Interviewer: The starting design is an antibody Fv against cyanophage Pam3 baseplate plug protein gp18, possibly just one domain of it.

Target: MIYITVPDENDSLSQITINETDYNIRFTYNECYDYWSFGLYNSDEEPVVAMTRIVPNFPLFHFYSGGSLPDGVFGCISDTEKVGREAFNEGTAEFVFIPSDEMDE

Starting design: VH: EVQLVESGGGLVQPGGSLRLSCAASGFKLNSYIMHWVRKAPGKGLEWVARIVVILDYPRYADSVKGRFTISADTSKNTAYLQMNSLRAEDTAVYYCSRQDLLSSSQLDYWGQGTLVTVSS VL: DIQMTQSPSSLSASVGDRVTITCRASQDIDDYLAWYQEKPGKAPKLLIYSADNLESGVPSRFSGSRSGTDFTLTISSLQPEDFATYYCQQTFFYRFTFGQGTKVEIK

This is the structural model for those sequences.
Amino acid sequence: MIYITVPDENDSLSQITINETDYNIRFTYNECYDYWSFGLYNSDEEPVVAMTRIVPNFPLFHFYSGGSLPDGVFGCISDTEKVGREAFNEGTAEFVFIPSDEMDE
Amino acid sequence: EVQLVESGGGLVQPGGSLRLSCAASGFKLNSYIMHWVRKAPGKGLEWVARIVVILDYPRYADSVKGRFTISADTSKNTAYLQMNSLRAEDTAVYYCSRQDLLSSSQLDYWGQGTLVTVSS
Amino acid sequence: DIQMTQSPSSLSASVGDRVTITCRASQDIDDYLAWYQEKPGKAPKLLIYSADNLESGVPSRFSGSRSGTDFTLTISSLQPEDFATYYCQQTFFYRFTFGQGTKVEIK
Repeated sequence: MIYITVPDENDSLSQITINETDYNIRFTYNECYDYWSFGLYNSDEEPVVAMTRIVPNFPLFHFYSGGSLPDGVFGCISDTEKVGREAFNEGTAEFVFIPSDEMDE
Repeated sequence: EVQLVESGGGLVQPGGSLRLSCAASGFKLNSYIMHWVRKAPGKGLEWVARIVVILDYPRYADSVKGRFTISADTSKNTAYLQMNSLRAEDTAVYYCSRQDLLSSSQLDYWGQGTLVTVSS
Repeated sequence: DIQMTQSPSSLSASVGDRVTITCRASQDIDDYLAWYQEKPGKAPKLLIYSADNLESGVPSRFSGSRSGTDFTLTISSLQPEDFATYYCQQTFFYRFTFGQGTKVEIK
């Protein structure tokens, strides 16, 4: 399982490696409606996961499956009903990825 | 064929304890979140607890937190609900159900339920 | 907690009627809503997931829709086997909550 750092910025783009494949992950925070979203891009900057609201649930289900999706599931582990601006900084929420091979025998 | 079979229900006095089992077949628990949901007489469905099996990560409804413990044994492909300090309001049919980690978040399969009666 | 307010609590209908059941979430839950059917002595059965997706094996007379925080289950032409209690459930947060249920009875 991979714990993914959510930068302390309202809009960020970072590099992440999942199953030996490099991606760019974007996090945005919507101040008007108080929620985070993430998106995933391959090394060619093509969208792999469209910007998806980070709901306080596990797992998060993908809403776009174009191209080379990482094999597994993204999720947000949260103590609260709302994943607010400081939730990742305070550790009350965590953004994670579980590879599919960790779910098989 | 997917099956969930609950067992361990019965009559118990207030303050007593009971352990429910949910034996799964046709799938492996590691790919699932296992849930307990209850239905009290004359009332609706109430979520009780869940465990993300691969993470050993339980969560509880406020009404049972501190009294109930959900667990899973992947070698037996079985989930459990340990119920302590039982109260009359815990009287219900208890269902186990599964949620696929790799698909939409819903309870796609339910067991037949097991009745727990807490009475003096 | 996310409250699910379901209405009506009961209704009477005839075979062939169009039946509509509504469920309102106390906050935005996106499309994270499921509908279940419960018959006496039987386990609940999933009908609709993600607000408007029909579960495999469920008759096409069942449908779901969303408008903001209002969700609707529709049975286009009620059949005898559809007399049951229906529950909505939010799946937005891990602490799942159900509506109080809607009992659909024979008129």

How does it sit?

Designer: All structures and binding effects here come from computation, not measurement. Numbering runs sequentially along each chain, with no antibody scheme. Heavy CDR-H2 and CDR-H3 cover a hydrophobic target patch including F58, I77, I98 and M103. Light CDR-L3 lies along target V55 to N57. Salt bridges join heavy R59 to target D79 and light D28 to target R53.

Interviewer: The first trial combines heavy S31N, R50L and L101R. Heavy S31 grazes target M103 and D104, heavy R50 grazes target N57 and F58, and heavy L101 rests against target F58 and M103. Do these make a better binder?

Designer: No, a worse one is predicted, with no reliable placement. Arginine probably suits that greasy patch poorly, though any of the mutations could be responsible.

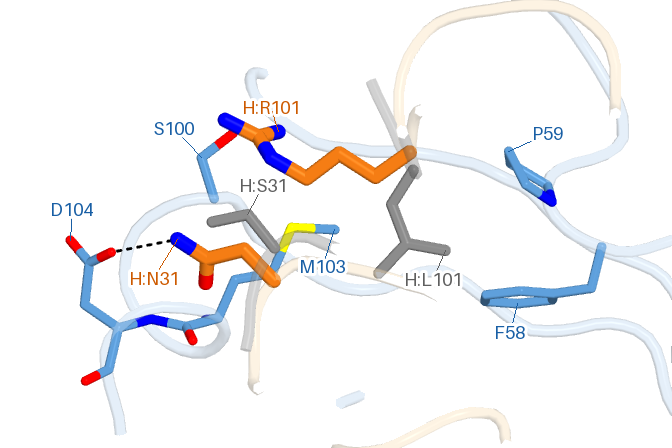
Heavy L101R and S31N near target F58, M103 and D104, with old side chains gray, new ones orange and target residues blue. Dashes in these pictures mark polar contacts in a single prediction; only those that persist from model to model count as bonds in the text.

Interviewer: Judge heavy L101T with light F96L. The leucine touches target F58 and M103, while light F96 has no lasting contact. Does binding drop?

Designer: Yes, predicted binding drops, and the pose is uncertain. Threonine, shorter and more polar, may cover the patch less well, but its effect isn't isolated.

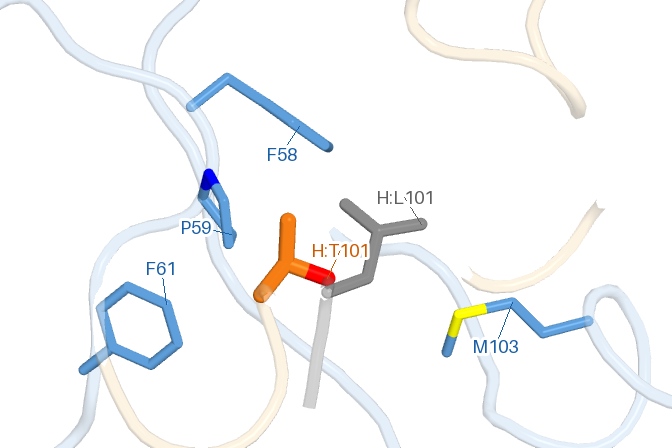
Heavy L101T near target F58 and M103, overlaid on the earlier pose.

Interviewer: Next are heavy S31L, light F92Y and light F93M. The serine brushes target M103 and D104; the phenylalanines meet target V55 and P56, and target P56, T80 and E81, respectively. What happens to binding?

Designer: It is predicted to weaken. Without a dependable pose, the contacts can't say why.

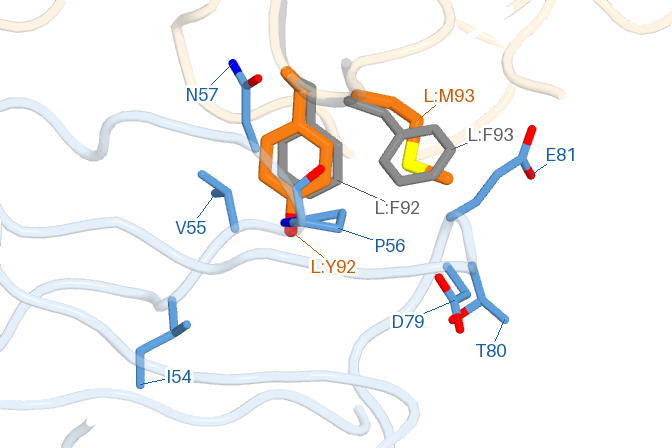
Light F92Y and F93M near target V55, P56 and E81, overlaid on the earlier pose.

Interviewer: Take heavy Y57W, heavy R59V and light F93T, in CDR-H2 and CDR-L3. The tyrosine touches target I77, the arginine pairs with target D79, and the phenylalanine meets target P56, T80 and E81. Would you expect a destabilised complex?

Designer: No, it is likely stabilised greatly, and this becomes the current lead. Heavy W57 spreads across target P56, F58, C76, I77 and S78. Heavy V59 gives up the salt bridge, and light T93 touches target E81. Light F92 and Y94 gain backbone hydrogen bonds to target N57 and P56, respectively. The broad indole ring plausibly helps, though this trial can't apportion credit.

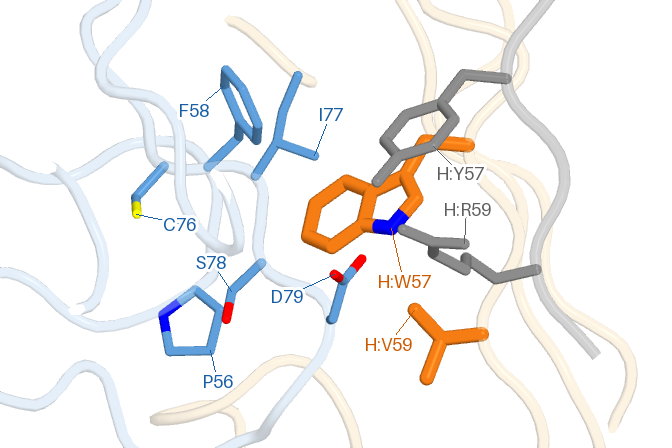
Heavy Y57W and R59V beside target P56, F58, I77 and D79.

Interviewer: Now heavy W57F, L101D and L102D. The tryptophan has that broad footing, and the leucines share target M103, with heavy L101 also on target F58 and heavy L102 on target G72 and V73. Is this an improvement on the current lead?

Designer: No, a large predicted step backward, with no settled pose. Burying carboxylates against nonpolar groups is costly, and the smaller ring may add to the loss.

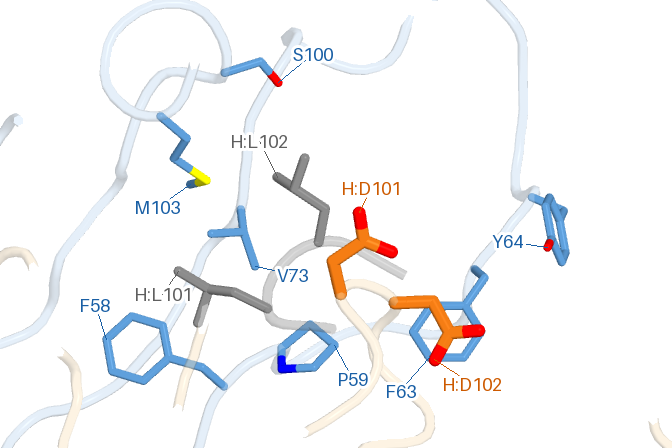
Heavy L101D and L102D near target F58, V73 and M103, overlaid on the earlier pose.

Interviewer: Light D30, in CDR-L1, only skims target H62. Does light D30S make a better binder?

Designer: Yes, the prediction says so, and it becomes the current lead. The serine makes no lasting contact, so contacts don't explain the gain. Shedding a negative charge near an acidic target might help.

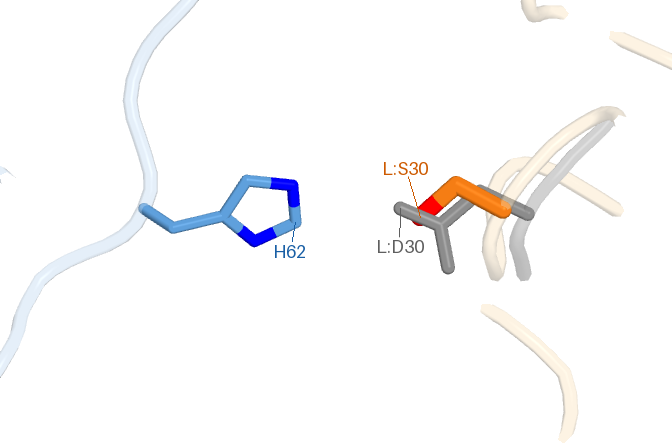
Light D30S near target H62.

Interviewer: Judge heavy W57F with heavy L101T, changing the ring beside target P56 and I77 and the leucine on target F58 and M103. Does binding drop?

Designer: Yes, steeply in the prediction, and the placement is unreliable. Both side chains shrink, probably leaving less nonpolar surface buried.

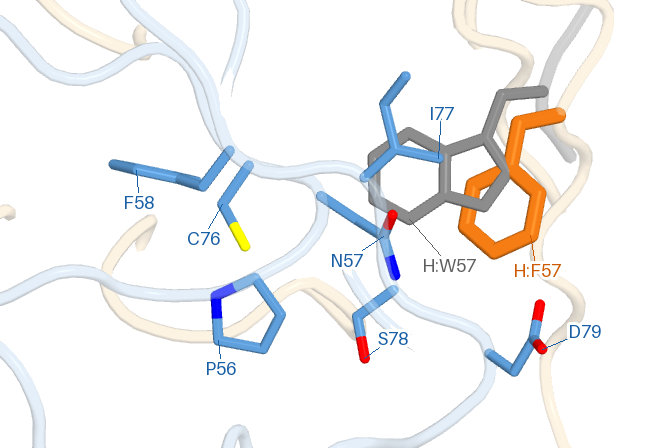
Heavy W57F beside target P56, F58 and I77.

Interviewer: What consequence do heavy L101P and light R95K have? The leucine touches target F58 and M103; the arginine has no regular target partner.

Designer: Modelled binding becomes much weaker, and the pose moves. Proline reaches only target F58, and the lysine finds no partner. Heavy S31 leaves target M103, and heavy R50 loses the hydrogen bonds it makes to target P56 and N57 in the current lead. Proline's rigid backbone may distort CDR-H3.

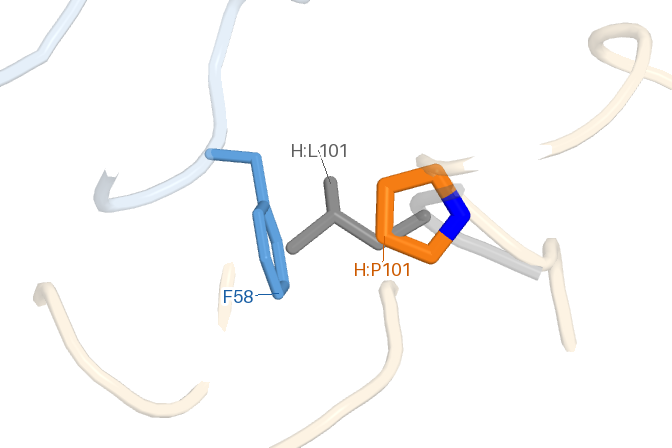
Heavy L101P beside target F58, with the old binder overlaid on the new pose.

Interviewer: Would you expect heavy L101I with light F96N to destabilise the complex? The leucine lies on target F58 and M103, and the phenylalanine grazes target N57.

Designer: Yes, it is likely destabilised. Isoleucine keeps the same partners, while asparagine makes no stable contact. Branching near the backbone may fit less well, or the lost ring may matter.

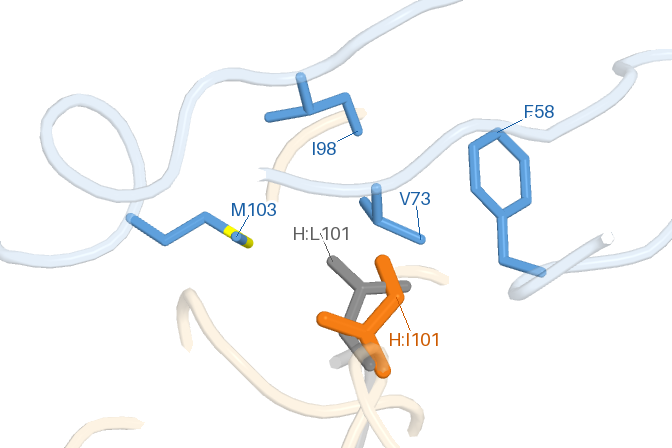
Heavy L101I beside target F58 and M103.

Interviewer: In CDR-H1, heavy S31 now rests on target M103 and heavy I33 skims target F58. Do heavy S31L and I33K improve on the current lead?

Designer: No, they are predicted to be a major setback, with no trustworthy pose. Lysine may bring charge too near the hydrophobic patch, or leucine may crowd it.

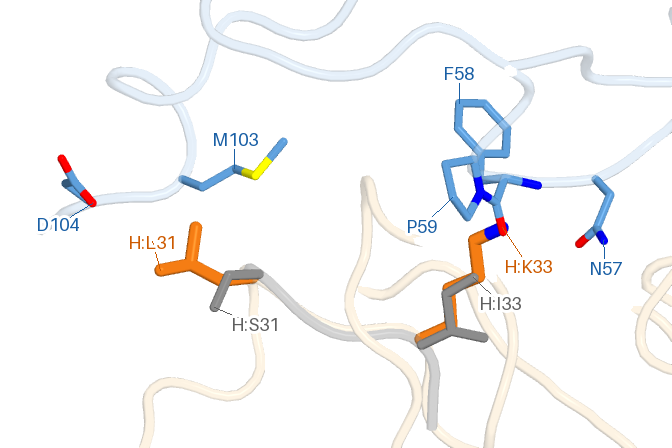
Heavy I33K and S31L near target F58 and M103, overlaid on the earlier pose.

Interviewer: Next are heavy L101M and light Y32W. The leucine contacts target F58 and M103, and the tyrosine now contacts target H62. Do they make a better binder?

Designer: Yes, by prediction, and this is now the current lead. Methionine keeps the leucine's partners, and light W32 covers target L60, F61 and H62, although heavy L102 leaves target G72. The wider ring and the flexible, nonpolar methionine could each contribute.

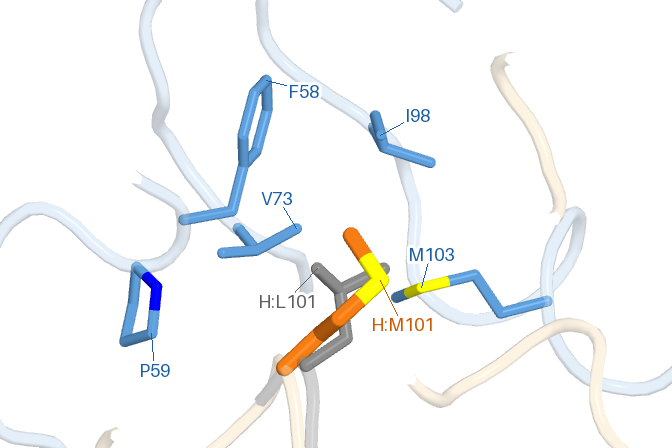
Heavy L101M beside target F58 and M103.

Interviewer: Judge light T91Y with light F92Y. Both old residues hydrogen-bond through their backbones to target N57, and the phenylalanine also touches target R53 and V55. Does binding drop?

Designer: Yes, computed binding falls sharply. The backbone bonds survive, light Y91 reaches target F61, and light R95 gains a salt bridge to target E81. But light Y92 misses target R53, heavy W57 loses target P56 and C76, and heavy R50 loses its bond to target P56. Extra bulk in CDR-L3 may unseat the heavy chain.

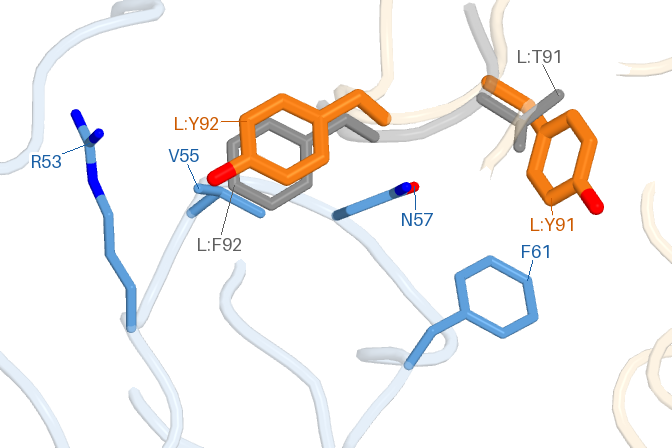
Light F92Y and T91Y beside target R53, V55, N57 and F61.

Interviewer: Heavy W57 spans target P56, F58 and C76 to S78. What does heavy W57Y alone do to binding?

Designer: Predicted binding becomes far weaker. Tyrosine keeps target F58 and I77 and hydrogen-bonds to the backbone of target S78, but loses target P56 and C76. This isolates the tryptophan's value: its breadth apparently outweighs an added hydrogen bond.

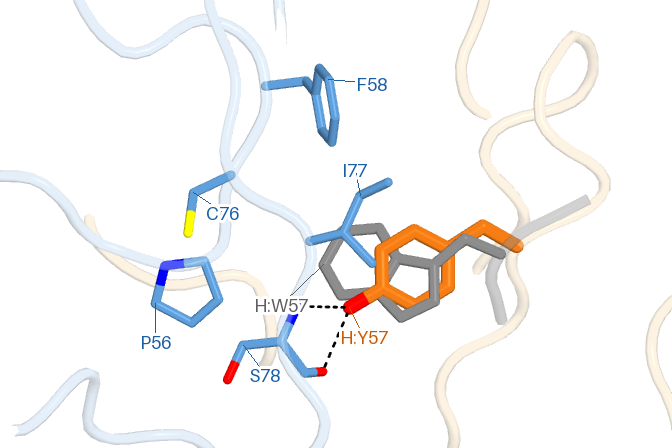
Heavy W57Y beside target P56, F58, C76, I77 and S78.

Interviewer: Heavy L55, in CDR-H2, nestles among target M1, F58, I77 and I98. Would you expect heavy L55V to destabilise the complex?

Designer: Yes, it is likely destabilised severely. Valine retains only target M1 and I77. Heavy V52 picks up target F58, but heavy R50 and light Y94 lose hydrogen bonds to the target backbone. Hydrophobicity alone seems insufficient without leucine's reach.

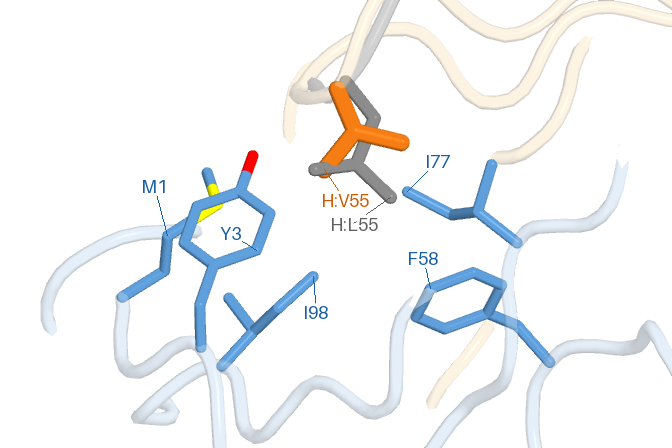
Heavy L55V among target M1, F58, I77 and I98.

Interviewer: Consider heavy W57Y with light W32Y, replacing the rings on target P56, F58 and C76 to S78, and on target L60 to H62. Is that an improvement on the current lead?

Designer: No, it is predicted to fall well behind. Heavy Y57 again covers less. Light Y32 keeps target H62 and bonds to the backbone of target L60, but loses target F61. The heavy mutation is already very costly alone, so the light one's share is unclear.

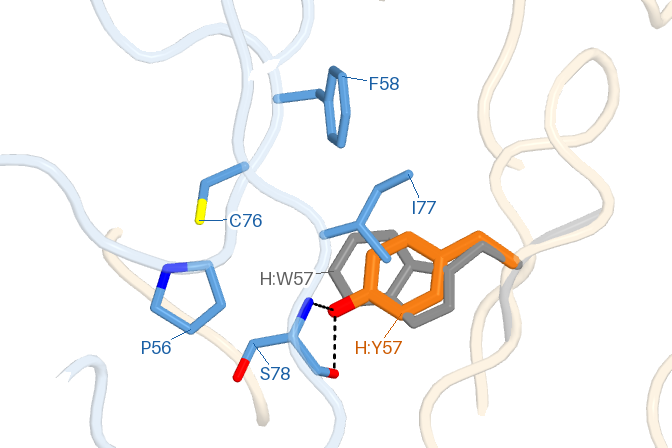
Heavy W57Y beside target F58, I77 and S78.

Interviewer: Now heavy M101A, heavy S105R and light S50G. The methionine lies on target F58 and M103, heavy S105 brushes target N57 to P59, and light S50 brushes target H62 and Y64. Do these make a better binder?

Designer: No, a much worse one is predicted, and its position is unresolved. Alanine may leave a gap, and arginine may crowd the target loop.

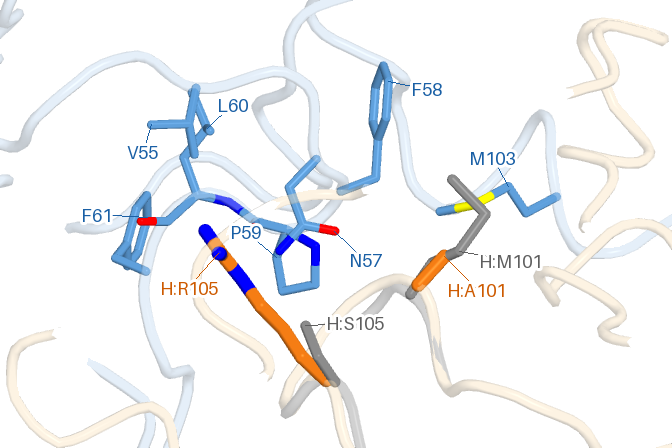
Heavy S105R and M101A near target F58, P59 and M103, overlaid on the earlier pose.

Interviewer: Judge light S50T, F92H and F96N. The serine skims target H62 and Y64, light F92 touches target R53 and V55 and bonds to target N57, and light F96 now rests on target N57. Does binding drop?

Designer: No, predicted binding holds about steady, and the current lead stays. Threonine settles against target H62. Histidine keeps target V55 and the backbone bond but loses target R53, and asparagine makes no lasting contact. Heavy Q99 also loses a hydrogen bond to target F58, and light W32 leaves target L60. These positions may be tolerant, or the effects may cancel.

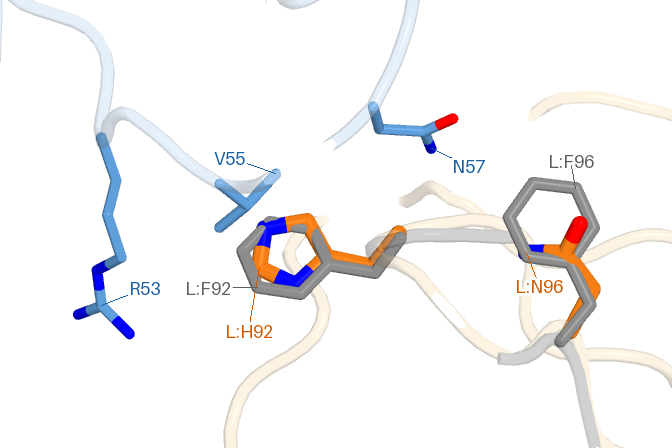
Light F92H and F96N near target R53, V55 and N57.

Interviewer: Which design is best overall?

Designer: The one carrying heavy Y57W, R59V and L101M with light D30S, Y32W and F93T. It is predicted to bind far better than the start, with a confidently modelled interface.

Final design: VH: EVQLVESGGGLVQPGGSLRLSCAASGFKLNSYIMHWVRKAPGKGLEWVARIVVILDWPVYADSVKGRFTISADTSKNTAYLQMNSLRAEDTAVYYCSRQDMLSSSQLDYWGQGTLVTVSS VL: DIQMTQSPSSLSASVGDRVTITCRASQDISDWLAWYQEKPGKAPKLLIYSADNLESGVPSRFSGSRSGTDFTLTISSLQPEDFATYYCQQTFTYRFTFGQGTKVEIK

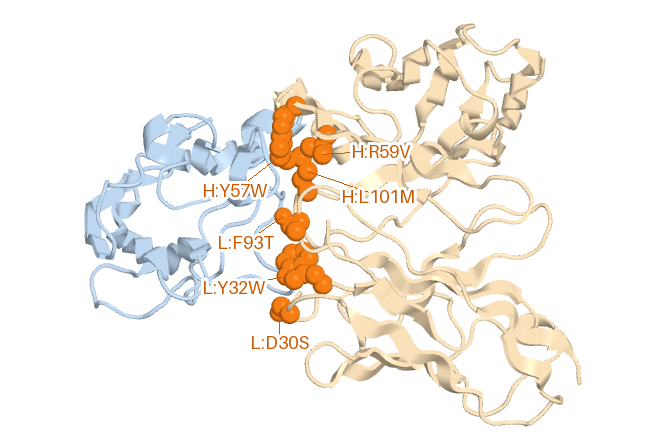
The whole final complex, with the target pale blue, the binder pale orange and side chains that differ from the start as orange spheres.

Interviewer: What does this target want from a binder?

Designer: The predictions favor broad nonpolar coverage around target F58. The clearest evidence supports tryptophan at heavy 57 and leucine at heavy 55, reaching target I77 and, for the leucine, I98. They also favor methionine or leucine at heavy 101 against target F58 and M103, and tryptophan at light 32 against target L60 to H62, though neither position is varied alone. At light 30, serine is preferred to aspartate.

Hydrogen bonds from heavy R50 and the CDR-L3 backbone hold target P56 and N57, while the salt bridge to target D79 appears dispensable. The predictions argue against shrinking heavy 55 or 57 and, less directly, against charge beside the hydrophobic patch, small or rigid residues at heavy 101, and paired tyrosines at light 91 and 92.